# Designing a nanobody against a bacterial DUF6572 domain-containing protein

Target: MSIDQSETVDIISQAPDGTVVLTISDHLEWDAENEHLLLLQEKLNSYFRFLESGEIYESYPCAKGANFLLSLVCQFRPTEVALGFLERVRSIAESAGCGFSWGPLNGAYIDDHN

Starting nanobody (both chains are numbered sequentially): EVQLVESGGGLVQAGESLRLSCAASGSIASTLAVGWYRQPPGKQREGVAAIELGNKLKYAESVKGRFAISKANAKNTVYLQMNSLRPEDTAVYYCKVLTRLDEYWGQGTQVTVSS

Backbone model:
């Protein structure tokens, strides 16, 4: 994993029930030194700053009055350590009224076929 | 770091009102959420009221219609107006401010409601 592979295409969409979904694409392997977790934490902080500042309403006016979901789409299956971090993030996000979920794009992680 | 100090607790009789205040050492205008929690004697801490993303108000079912959360951004203060207090509202009340992935908690203020 290279630390300078930080460019992830951010997608803002709206579900049929009106929920605004912010999708985070994550192509990185989960490394033993937890460098991936540190990068992910900084990325999540950026998304939360975007929400708290109200910038989302300038970029996506339909978000006014909506519920929010952050959806992390991972290529590689999270390790046990990573799952602990993700569960903590979900707990924090939910206390602010924002959902948080994670999973593979098409039902399977790339490393499940080993 | 944000520091939070609660005030306004005390001993009151059932049916009376109290207003709790939570003074923050930093701006609360741009936060993910602000809220009030309480820990009744011998029980786990529970959510009471919150101002969430998009300024959405959330209340525990047991306090709807009796409690009102508000904030004054110019004073960096969060309030909880507690009306029609009941003995079961007795608890230590805590203020929480959430900014990004950082949670900040006050020290708590005791509210005791006698019958």

All structures and effects described here come from computation, not from experiment.

## CDR2 and CDR1 beside the target's loop and helix

Round 1 makes the edit G54Q in CDR2, and predicted binding is improved. The glycine only grazes target Y57, whereas glutamine lies against Y57 and G65 and hydrogen-bonds to the backbone of target G65 and A66. Binder K56 gives up its bonds to this loop, and binder E103 gains contact with target I92. The benefit probably comes from a side chain that both fills space and pairs with exposed backbone. G54Q is kept.

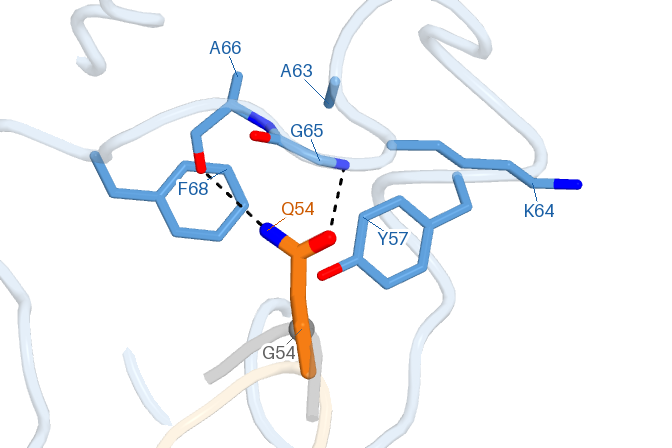
G54Q near target Y57, G65, A66 and F68, with the old side chain in gray, the new one in orange and target residues in blue. Here and below, any dashes link polar atoms that lie close in one sampled model; the text follows the consensus of the predictions, so the two can differ.

Round 2 tries S30D in CDR1, which leaves predicted binding essentially unchanged. Serine and aspartate both sit at the fringe of target E52 and S53, perhaps too far out for the new charge to matter. Binder E103 loses its contact with target I92. Serine stays.

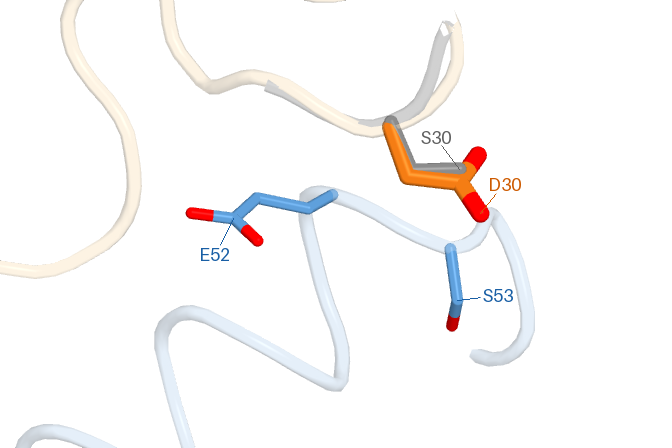
S30D beside target E52 and S53.

## CDR3 on the helical face

In round 3, L101Y scores far below the best design so far. The binder's leucine nestles among target Q41, L44, F48, V89 and I92, a mostly hydrophobic patch. With tyrosine, the complex cannot be modelled reliably, so its contacts are unknown. A rigid ring with a hydroxyl may simply not fit there.

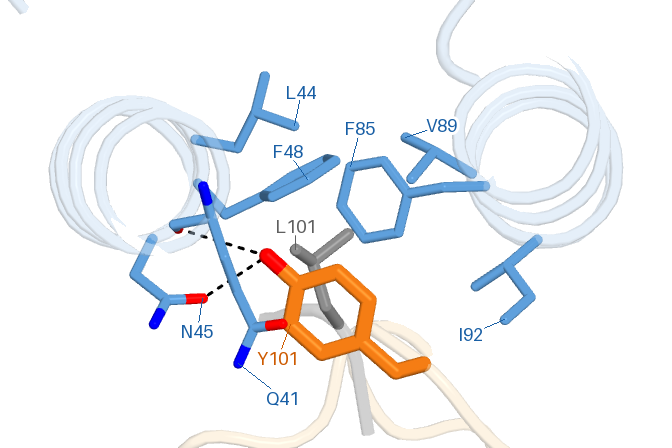
L101Y among target Q41, L44, F48, V89 and I92.

Round 4 puts arginine at the same position, and L101R is predicted to destabilize the complex severely. Again no dependable binding mode emerges. Arginine is flexible, but it is longer than leucine, and burying its charge among hydrocarbon side chains would be costly. Leucine remains.

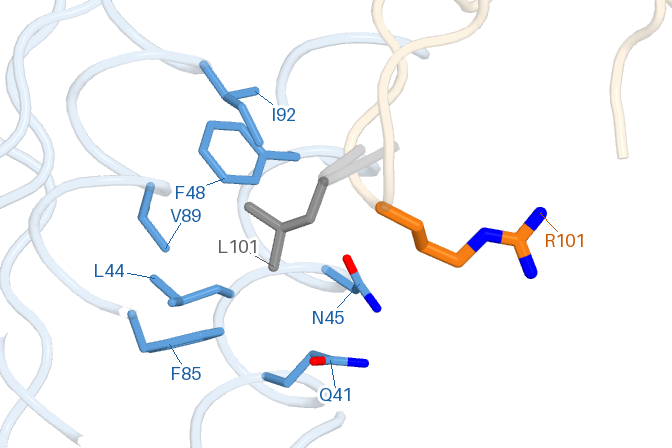
L101R laid onto the earlier design's pose, near target L44, F48, V89 and I92.

With R100Q in round 5, the design scores above the best design so far. The binder's arginine contacts target N45 and F48, and its backbone hydrogen-bonds to target E52. Glutamine preserves all this and adds contact and a hydrogen bond with target R49. A neutral amide plausibly suits a spot next to R49 better than another positive charge does. The edit is carried forward, although binder L98, L101 and E103 lose contact with target S95, Q41 and I92, respectively.

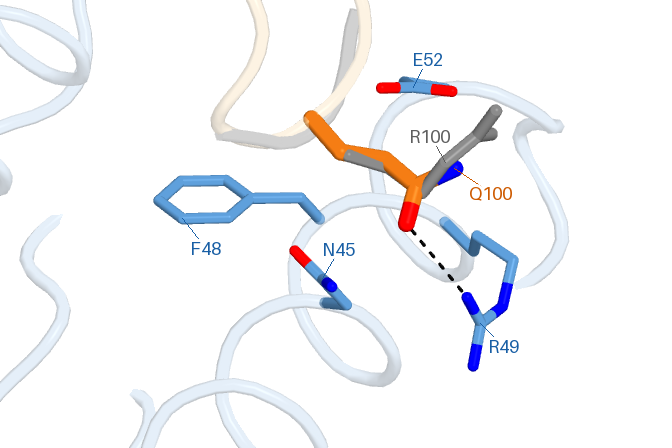
R100Q with target N45, F48, R49 and E52.

## The CDR1 edge and the CDR3 pocket

Round 6 tests S30A, and predicted binding is greatly reduced. The variant has no trustworthy placement on the target, a result that serine's faint contact with target E52 and S53 does not explain. Since aspartate is tolerated, a polar group here may help hold CDR1 in shape. The edit is dropped.

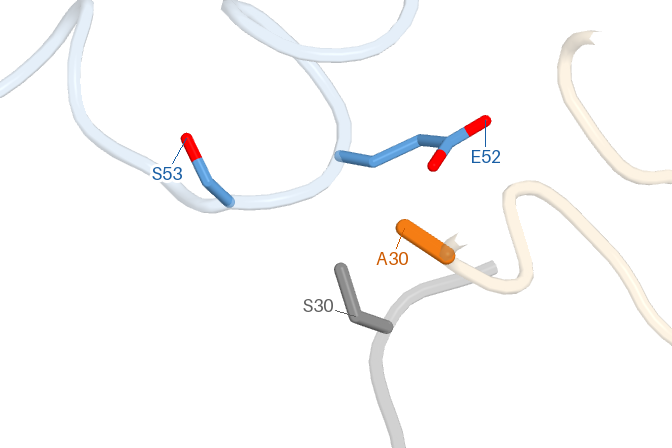
S30A laid onto the earlier design's pose, beside target E52 and S53.

L101F, in round 7, scores far below the best design so far. Leucine's contacts with target F48, V89 and I92 give way to an interface too uncertain to describe. Phenylalanine is nonpolar, so hydrophobicity alone is evidently not enough. All three replacements are larger than leucine, which suggests a pocket with little spare room, and leucine is retained.

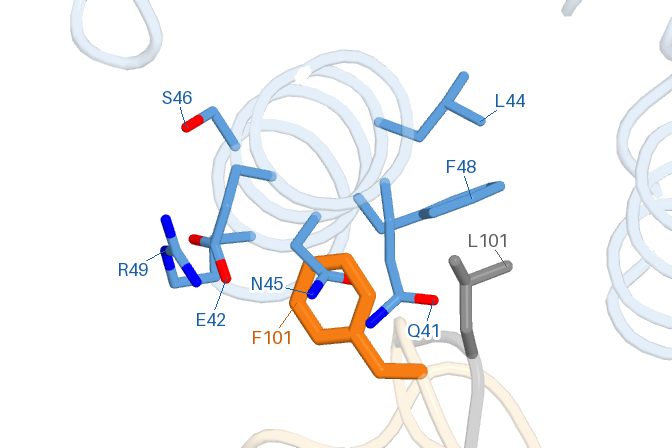
L101F laid onto the earlier design's pose, near target Q41, L44, N45 and F48.

## Around target A96 and the neighbouring loop

Round 8 introduces A33Q in CDR1, and the design scores level with the best design so far. Glutamine keeps alanine's contact with target A96 and adds a hydrogen bond to the backbone of target S95. CDR2 rearranges its contacts: binder Q54 gains a bond to target Y57, L53 replaces Q54 against target F68, and L53 loses its backbone bond to A96. The gains and losses seem to cancel, and alanine stays.

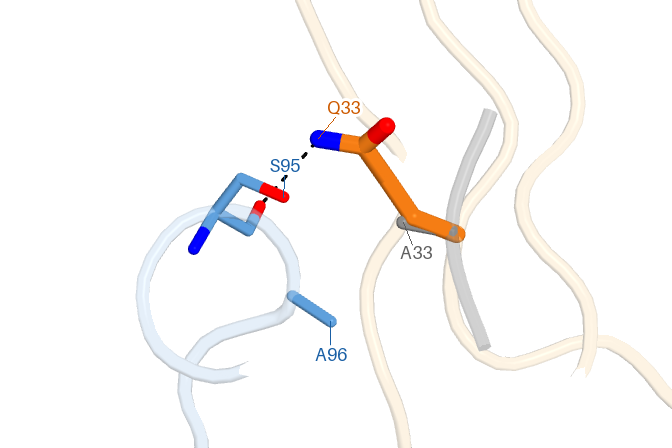
A33Q next to target S95 and A96.

In round 9, the binder's CDR2 edit E52R is predicted to stabilize the complex. Glutamate and arginine both rest against target A96 and G97, so the contacts do not account for the difference. Longer-range electrostatics may contribute, because the target is acidic overall and the end of a helix, as found at A96, tends to favor positive charge. E52R joins the design.

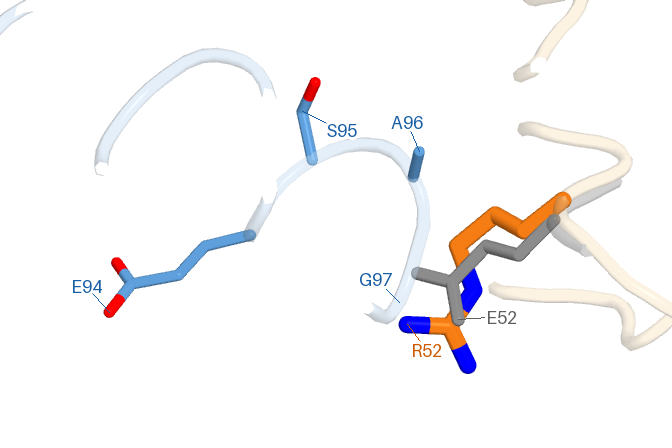
Binder edit E52R near target E94, S95, A96 and G97.

Predicted binding is reduced by K56R in round 10. The CDR2 lysine only skims target G65, A66 and N67, while arginine hydrogen-bonds to N67 and to the backbone of G65 and A66. Binder L53 also gains contact with target A96. However, binder L32 loses contact with target E52, T99 loses its bond to that glutamate, and Q100 loses its bond to target R49. Gripping the loop appears to cost more on the helix than it earns, so lysine is kept.

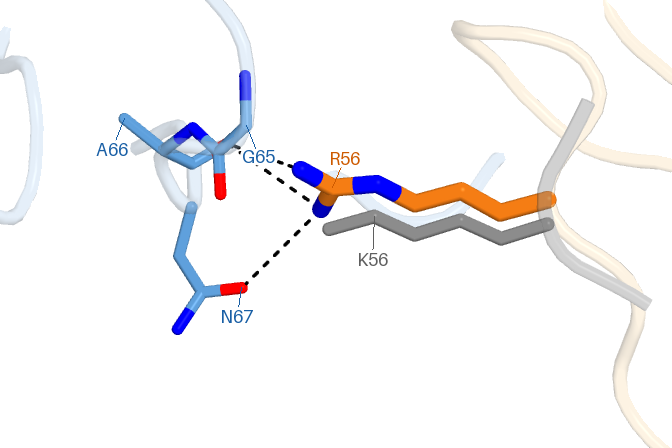
K56R beside target G65, A66 and N67.

## Around target E52 and the adjoining hydrophobic surface

Round 11 tries S30N, with no appreciable change in predicted binding. Like serine, asparagine just brushes target E52 and S53. Serine, aspartate and asparagine can all hydrogen-bond to nearby backbone and alanine's side chain cannot, which fits a role in shaping CDR1 without proving it. The design keeps serine.

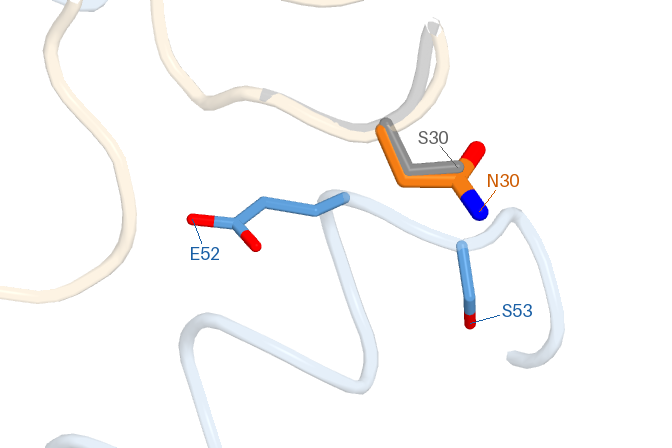
S30N beside target E52 and S53.

Q100S, the edit of round 12, is predicted to destabilize the complex. Serine preserves the backbone bond to target E52 and adds a side-chain bond to it, but loses glutamine's contacts with target N45, F48 and R49, including the hydrogen bond to R49. It is probably too short to cover this stretch of helix, and glutamine stays.

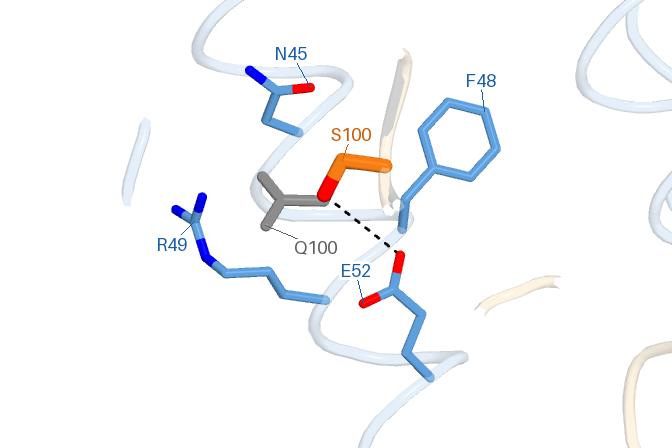
Q100S with target N45, F48, R49 and E52.

In round 13, L53Y scores far below the best design so far. This CDR2 leucine leans on target L51, while its backbone hydrogen-bonds to the backbone of target A96. The tyrosine variant yields no reliable arrangement of the two proteins. Its ring may crowd the site and disturb that backbone pairing, so the edit is discarded.

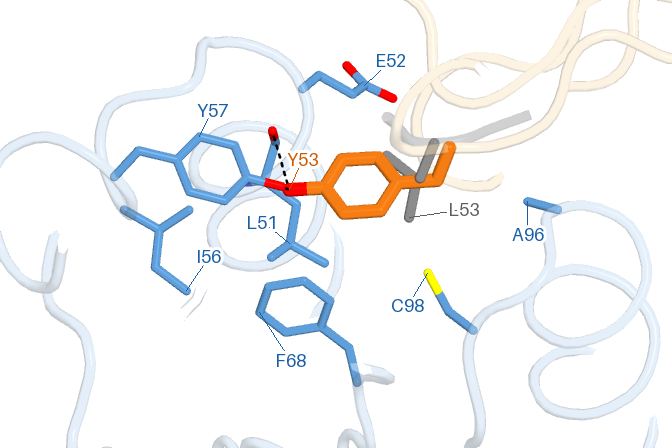
L53Y among target L51, Y57, F68 and A96.

Round 14 makes T99K in CDR3, and predicted binding is improved. Threonine hydrogen-bonds to target E52, whereas lysine makes only glancing contact with it and forms no salt bridge. The neighbouring binder Q100 trades its bond to target R49 for contact and a side-chain bond with E52. The gain may reflect this rearrangement, or a looser attraction between lysine and glutamate. T99K is carried forward.

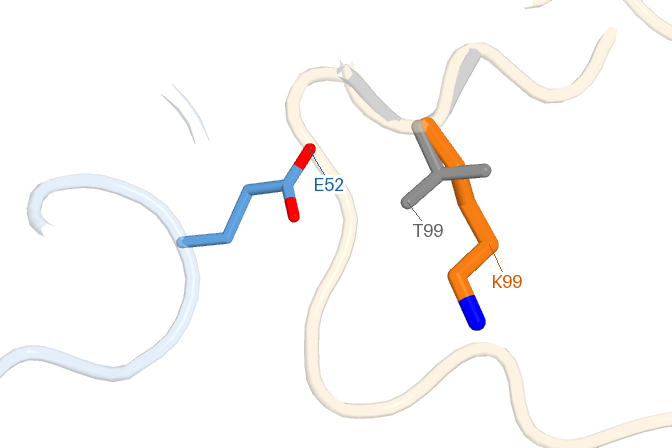
T99K near target E52.

## CDR3 between target I92 and R49

With L98P in round 15, predicted binding is sharply reduced. The binder's leucine rests on target I92, but proline scarcely reaches I92 or S95. New contacts from binder L53 to target A96 and from L101 to target Q41 do not compensate. Proline probably both removes useful hydrophobic contact and constrains the CDR3 backbone. Leucine stays.

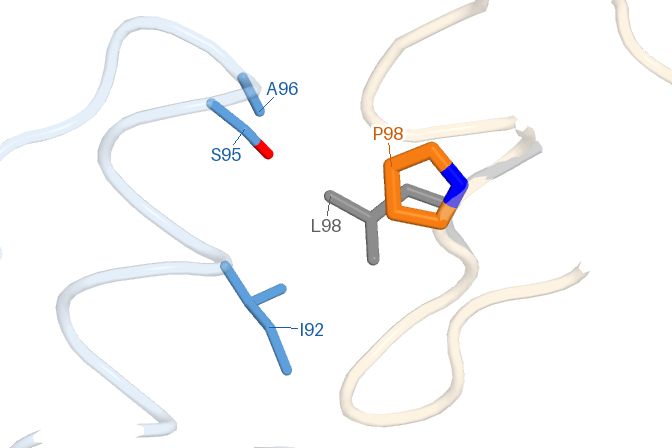
L98P near target I92, S95 and A96.

Round 16 tests Q100D, which scores below the best design so far. Aspartate keeps the contact with target N45 and the backbone bond to target E52, and forms a salt bridge with target R49. Binder K99 gains a salt bridge to E52 as well. Yet aspartate loses glutamine's contact with target F48 and its side-chain bond to E52, and brings a negative charge close to that glutamate. Its short reach and this repulsion likely outweigh the salt bridges, and the edit is not kept.

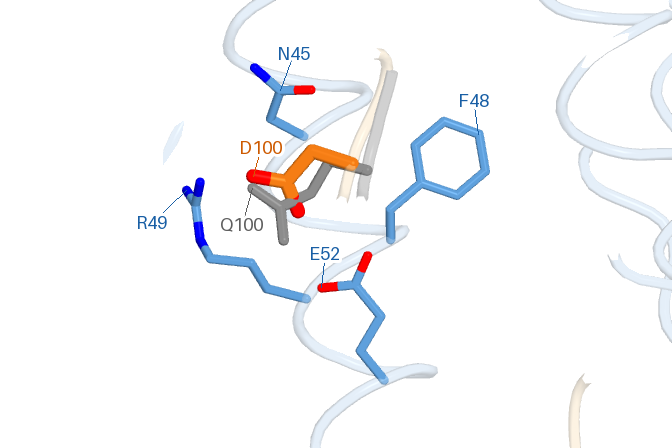
Q100D with target N45, F48, R49 and E52.

## What the target asks of a binder

The best design overall is E52R+G54Q+T99K+R100Q. It scores far above the starting nanobody, and its interface is predicted with confidence.

Final sequence: EVQLVESGGGLVQAGESLRLSCAASGSIASTLAVGWYRQPPGKQREGVAAIRLQNKLKYAESVKGRFAISKANAKNTVYLQMNSLRPEDTAVYYCKVLKQLDEYWGQGTQVTVSS

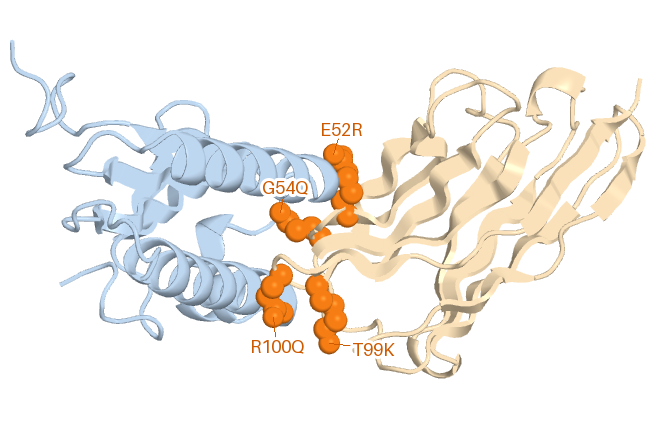
The whole final complex, with the target in pale blue, the binder in pale orange and the side chains that differ from the start as orange spheres.

The predictions favor a hydrophobic core built on leucines: binder L101 against target L44, F48, V89 and I92, L98 against I92, and L53 against L51 with its backbone paired to A96. Binder L32 and A33 add contact around target A96, and L32 also meets F48, though it was never varied.

Around this core, they favor glutamine at binder position 54, where it reaches the backbone of target G65 and A66, and at position 100, where it is long enough to cover F48 and stays neutral between R49 and E52. Positive side chains are preferred at binder positions 52 and 99, for less certain reasons, and position 30 accepts the small polar residues tried.

The predictions argue against aromatic rings or arginine at binder position 101, tyrosine at 53, proline at 98, alanine at 30, and short or charged side chains at 100. They also warn against adding a hydrogen bond or salt bridge at the expense of existing contacts, as with arginine at 56 and aspartate at 100.